Side-chain substitutions in a nanobody designed against a leucine-rich repeat protein

The target was a leucine-rich repeat protein from Pleionea mediterranea, or possibly one domain of it: MAALNSSVMNEIILKDAKDNDFLELAGKAIGKISTDGSNAGITDAALAVVSQIVGLQELDLEWADRITDTGLGYLSDARSLRYLDISFCKGLTSAGIDKLKSKRPDLEIES

The starting binder was a nanobody, numbered here sequentially rather than by an antibody scheme: QVQLVESGGGLVQAGGSLRLSCAASGFTDGIILMHWYRQAPGKEREWVAAIIVDDDSIHYADSVKGRFTISRDNAKNTVYLQMNSLKPEDTAVYYCNVLQPISPSRVGSYWGQGTQVTVSS

A model of the two together, with the target as the first chain:
Amino acid sequence: MAALNSSVMNEIILKDAKDNDFLELAGKAIGKISTDGSNAGITDAALAVVSQIVGLQELDLEWADRITDTGLGYLSDARSLRYLDISFCKGLTSAGIDKLKSKRPDLEIES
Amino acid sequence: QVQLVESGGGLVQAGGSLRLSCAASGFTDGIILMHWYRQAPGKEREWVAAIIVDDDSIHYADSVKGRFTISRDNAKNTVYLQMNSLKPEDTAVYYCNVLQPISPSRVGSYWGQGTQVTVSS
């Protein structure tokens, strides 16, 4: 039997996520971060912390209007990440998204 | 080279105070975050407080709000943690951590060696 036990990924659902929610997760083993409600409290500072979250594979940042191409670039270094939702992020450009895609062809990006 | 040196730890009675310092050197412009973390024996490392450098906004873990104050000296790249009303459960090694961009797509994370805080009952 393949180890389906490893499919029990530690998931956190952040309600009205803000930067300090990510600060609290630095160094912790979290496989998936989902969001509920507003993501307007998330800035590039949170994205800098993402590389510090051990084993993060899936990240939901829909409607994070305050993140920019600069913060998006920090995610290149989040090597465990396999799925990223950045739909409806007003601060991102197609150039920034394409740059991340080119550096991380292994990363599934919903944009 | 980037270096972080913590100081100010020690043994203190419950209810007492300590002030920790973290002297940062070798950083280029663009520090993103300055943090304090702590780790007690047998426990996971726990975030304590942070300053987001861009806007100087300050954040605390719930366990320390009202008792701990983070601050920095902009001129010296030094971050401080004033710890008041200390409790035995605050006993830990306290670490300074700094995040800075090292390229457009990479964030450097730098840790000090830690300073021991022991709070006796």

The site was largely helical. Target Leu23 met binder Leu33, Trp47, Ala50 and His59, while target Ala45, Ala48, Val49 and Tyr74 formed a mostly nonpolar surface for binder Ile32, Ile52, Leu99 and Val107. Polar target residues included Asp19, Gln52, Asp77 and Lys103. All structures and outcomes here were computational predictions, not laboratory measurements. Each trial was built on and compared with the baseline, the best design up to that point.

In the first trial, Ala50Trp with Ser109Lys likely made the nanobody a much looser binder. Ala50 in CDR2 had rested against target Leu23, and Ser109 in CDR3 had hydrogen-bonded to target Gln52. The variant could not be placed reliably on the target. Either larger side chain may have crowded the interface, but their effects could not be separated.

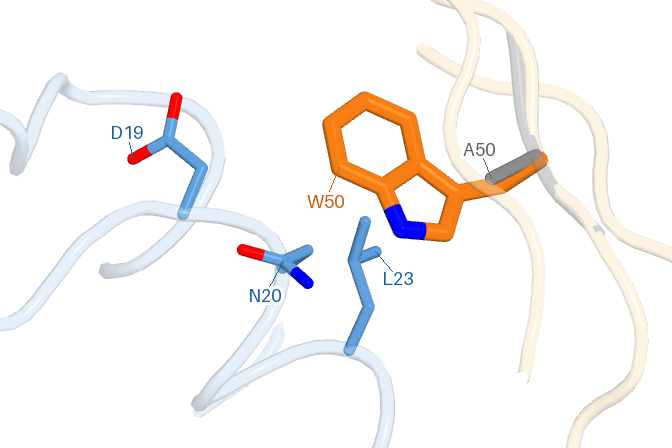
Ala50Trp laid onto the earlier pose, with the old side chain in gray, the new one in orange and target Asp19, Asn20 and Leu23 in blue. Throughout, dashed lines are the polar contacts of just the one model drawn; the text counts only contacts that most of the models share.

For Ser109Phe, binding was expected to fall sharply. The substitution removed the hydroxyl available to target Gln52, and no dependable pose emerged. A bulky aromatic ring probably suited this polar contact poorly.

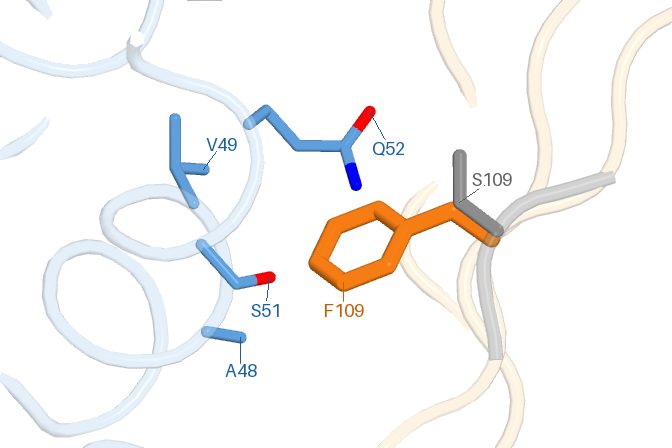
Ser109Phe laid onto the earlier pose, with target Ala48, Val49, Ser51 and Gln52.

The Ile32Leu variant lost predicted affinity. Ile32 in CDR1 had lain against target Ala45, Ala48 and Tyr74, whereas the leucine variant had no clear placement. Since both residues are equally large and nonpolar, the position of the branch may have mattered.

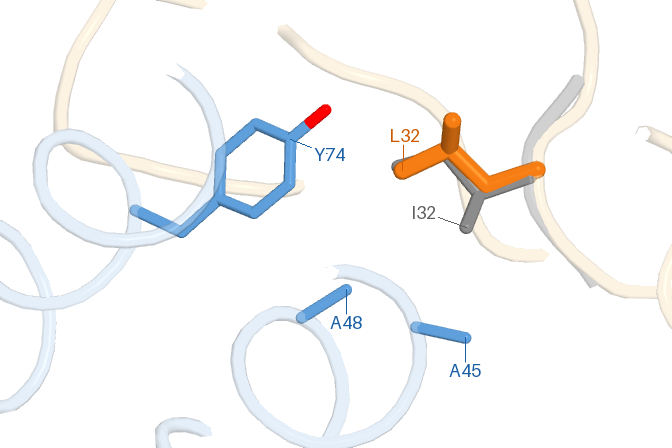
Ile32Leu laid onto the earlier pose, with target Ala45, Ala48 and Tyr74.

Ser105Arg was predicted to make binding far looser. The serine, in CDR3, had contacted and hydrogen-bonded to target Lys103. Arginine would bring a long, positive side chain near that lysine, a plausible reason why no convincing complex was found.

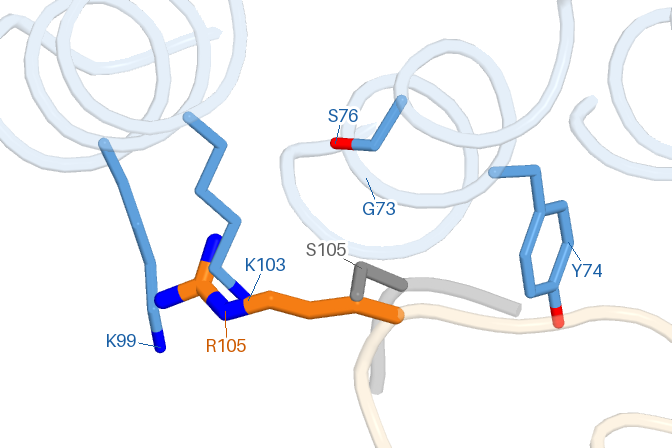
Ser105Arg laid onto the earlier pose, with target Tyr74, Lys99 and Lys103.

For Leu33Ile, binding was expected to rise greatly. Leucine had contacted target Leu23; isoleucine kept that contact and also reached target Ala45. Branching nearer the backbone apparently fitted this nonpolar patch better, although the hydrogen bond from binder Ser109 to target Gln52 was lost. This variant became the baseline.

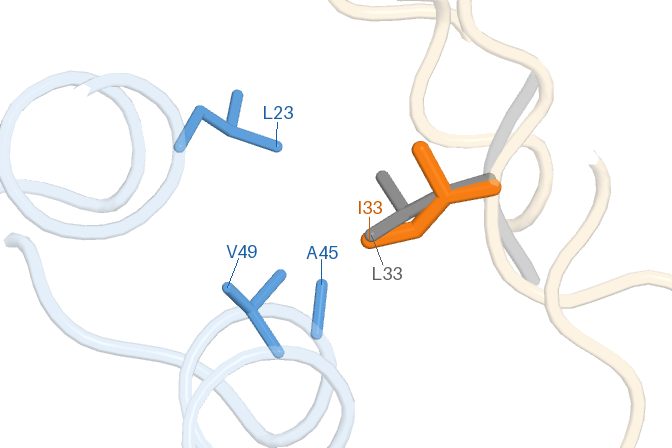
Leu33Ile with target Leu23, Ala45 and Val49.

The Pro104Leu variant lost computed affinity. Proline had grazed target Thr70, Gly73 and Tyr74, while leucine brushed target Lys99 and Lys103 instead. Binder Ser105 also shifted its packing from target Lys103 to Gly73. Removing the rigid proline may have let CDR3 settle less favorably.

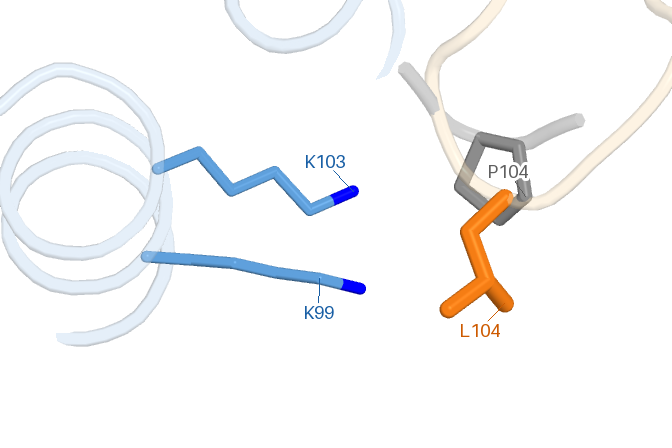
Pro104Leu with target Lys99 and Lys103.

Leu99Ile gave a much looser binder in the prediction. Leu99 in CDR3 had nestled against target Ala48, Val49 and Gln52, and with isoleucine the placement became uncertain. The exchange favored at position 33 thus did not transfer, presumably because this surface suited the more distant branch of leucine.

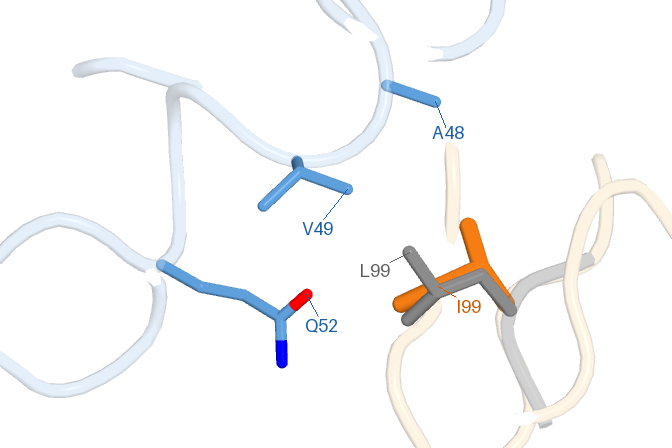
Leu99Ile with target Ala48, Val49 and Gln52.

For Ser57Arg with Ser105Gly, binding was expected to fall steeply. Ser57 had lacked a stable partner; arginine formed a salt bridge with target Asp19 and a hydrogen bond to Thr43, but approached the like-charged target Arg66. Glycine at 105 gave up close packing on target Lys103. The backbones of binder Pro104 and Val107 gained hydrogen bonds to target Lys103 and Asp77, respectively, and Ser109 regained its bond, but Val107 left target Ala48. The new polar contacts seemingly failed to offset repulsion and lost packing, though neither substitution could be blamed alone.

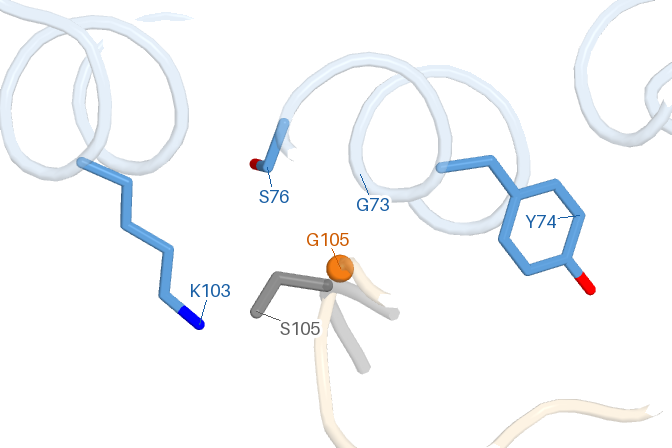
Ser105Gly with target Gly73, Tyr74, Ser76 and Lys103.

The Ile33Met variant lost much of its predicted affinity. Isoleucine had spanned target Leu23 and Ala45, and methionine yielded no reliable pose. Together with the earlier leucine, this suggested a need for compact branching beyond mere hydrophobicity.

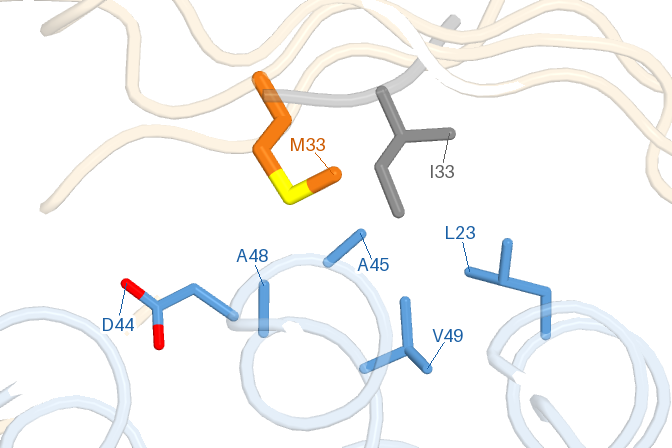
Ile33Met with target Leu23, Ala45, Ala48 and Val49.

Ile52Pro was predicted to loosen binding greatly. Ile52 had leaned on target Asp19 and Ala45, but the variant could not be positioned with confidence. Proline has less reach and restricts the backbone, so it may have both removed packing and distorted CDR2.

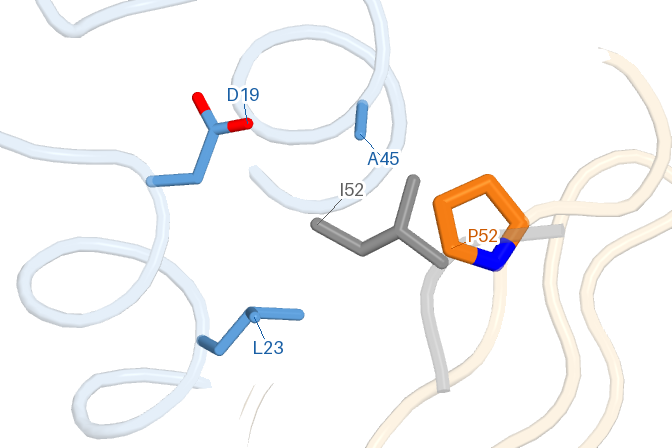
Ile52Pro with target Asp19, Leu23 and Ala45.

For Asp54Ser, binding was expected to rise. Neither residue at this CDR2 position touched the target consistently, so the contacts did not explain the gain. Removing negative charge from a loop facing target Asp19 was one possible cause. Ser54 joined Ile33 in the baseline.

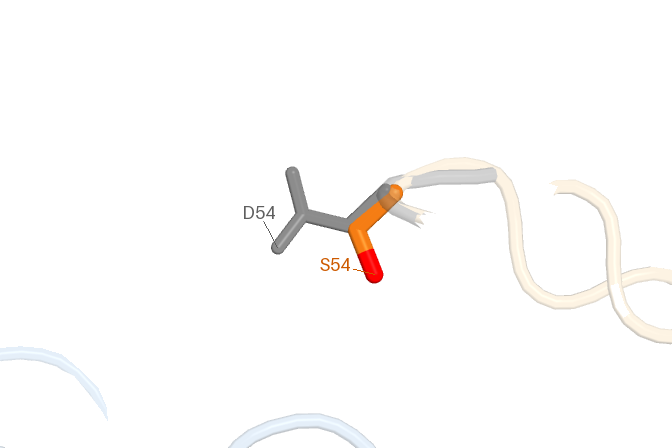
Asp54Ser, with no target residue near enough to be drawn.

The Ala50Phe variant suffered a large loss of modelled affinity. Alanine had met target Leu23 with only a methyl group, and phenylalanine left no trustworthy pose. Limited room around Leu23 would explain this and would also fit the earlier trial containing Trp50.

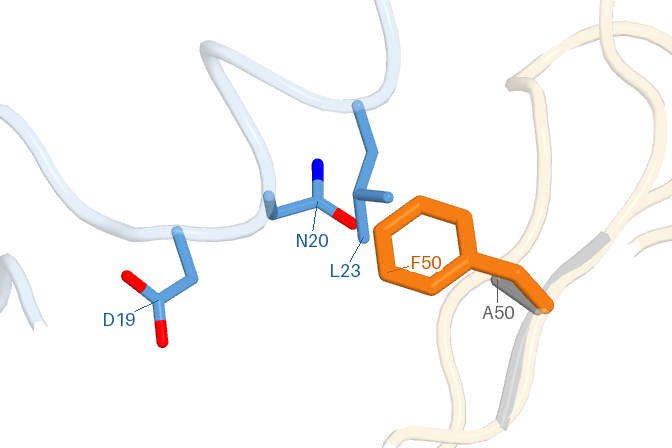
Ala50Phe laid onto the earlier pose, with target Asp19, Asn20 and Leu23.

Ser105Val was predicted to make the nanobody a looser binder. In this baseline, serine only skimmed target Gly73, Tyr74, Ser76, Asp77 and Lys103, whereas valine pressed against Ser76. Closer contact brought no benefit, and a preference for a small polar residue would be consistent with the arginine and glycine trials too.

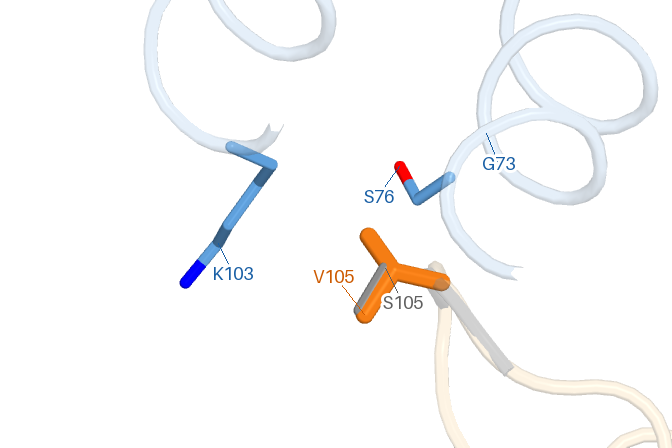
Ser105Val with target Gly73, Ser76 and Lys103.

For Val107Ile, binding was expected to fall markedly. Valine had contacted target Ala48 and Tyr74, with a backbone hydrogen bond to target Gln52. Isoleucine kept Tyr74, lost Ala48 and moved its backbone bond to target Asp77, while binder Ser109 bonded to Gln52. The extra carbon apparently displaced this stretch of CDR3.

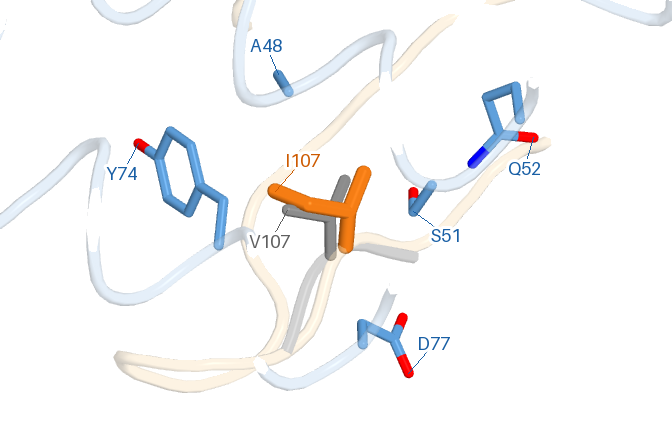
Val107Ile with target Ala48, Gln52, Tyr74 and Asp77.

The Ile32Trp variant lost a great deal of predicted affinity. Isoleucine had fitted against target Ala45, Ala48 and Tyr74, while tryptophan produced no credible placement. The indole was probably too large for a position where even leucine had been disfavored.

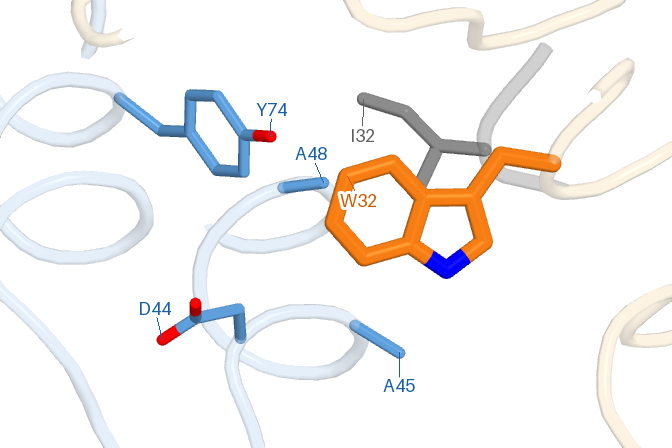
Ile32Trp with target Asp44, Ala45, Ala48 and Tyr74.

Gln100Lys with Pro101Ala gave a tighter binder in the prediction. Position 100 had no lasting target contact before or after, and alanine, like proline, only grazed target Tyr74. The contacts therefore offered no explanation, and neither substitution could be credited alone. Both entered the baseline.

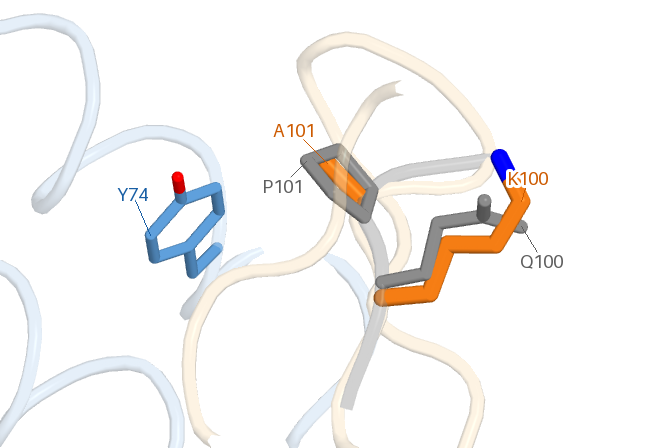
Gln100Lys and Pro101Ala with target Tyr74.

For Ala101Leu, binding was expected to fall sharply. Leucine packed against target Tyr74, which alanine had merely brushed, but binder Val107 lost target Ala48. Binder Ser105 exchanged packing on target Lys103 for a hydrogen bond to it and contact with target Gly73. The added bulk may have levered CDR3 out of position.

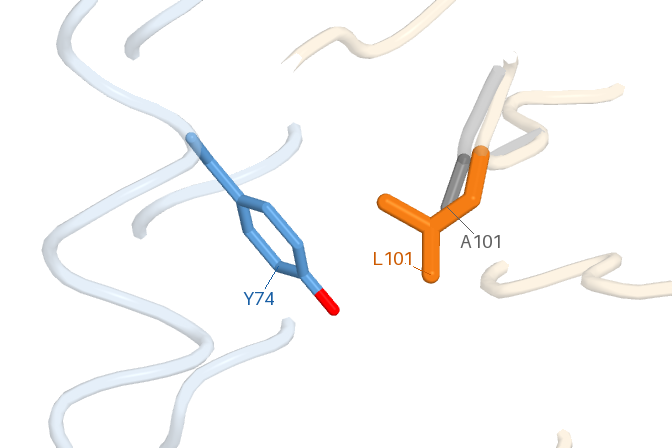
Ala101Leu with target Tyr74.

The best design overall carried Leu33Ile, Asp54Ser, Gln100Lys and Pro101Ala, and was predicted to bind far better than the starting nanobody, through a confidently modelled interface. Its sequence was: QVQLVESGGGLVQAGGSLRLSCAASGFTDGIIIMHWYRQAPGKEREWVAAIIVSDDSIHYADSVKGRFTISRDNAKNTVYLQMNSLKPEDTAVYYCNVLKAISPSRVGSYWGQGTQVTVSS

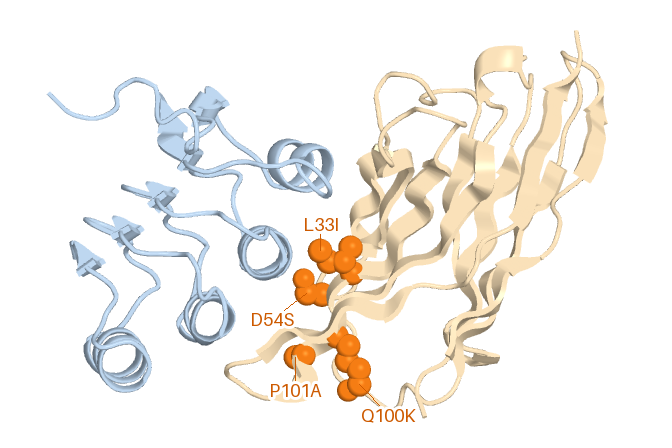
The final complex, with the target in pale blue, the binder in pale orange and the side chains that differ from the start as orange spheres.

Overall, the predictions favored closely fitted aliphatic side chains on the target's nonpolar surface: binder Ile32 on target Ala48 and Tyr74, Ile33 on Leu23 and Ala45, Ile52 on Ala45 and the adjoining Asp19, Leu99 on Ala48, Val49 and Gln52, and Val107 on Ala48 and Tyr74. Around target Leu23 they favored a small binder Ala50, alongside the unvaried Trp47 and His59. At the polar margin, the preferred design kept a small Ser105 by target Lys103, a backbone hydrogen bond from Val107 to target Gln52, and a salt bridge from Arg106 to target Asp77. Binder Ser54 and the Lys100 and Ala101 pair were favored despite little or no direct contact.

The predictions disfavored bulk at binder positions 32, 50, 101 and 109, proline at 52, replacement of Pro104 or Ser105, and even subtle reshaping of the final aliphatic residues. Every variant seen to gain contacts while Val107 left target Ala48 fared far worse, suggesting that preserving this nonpolar fit mattered more than adding interactions around it.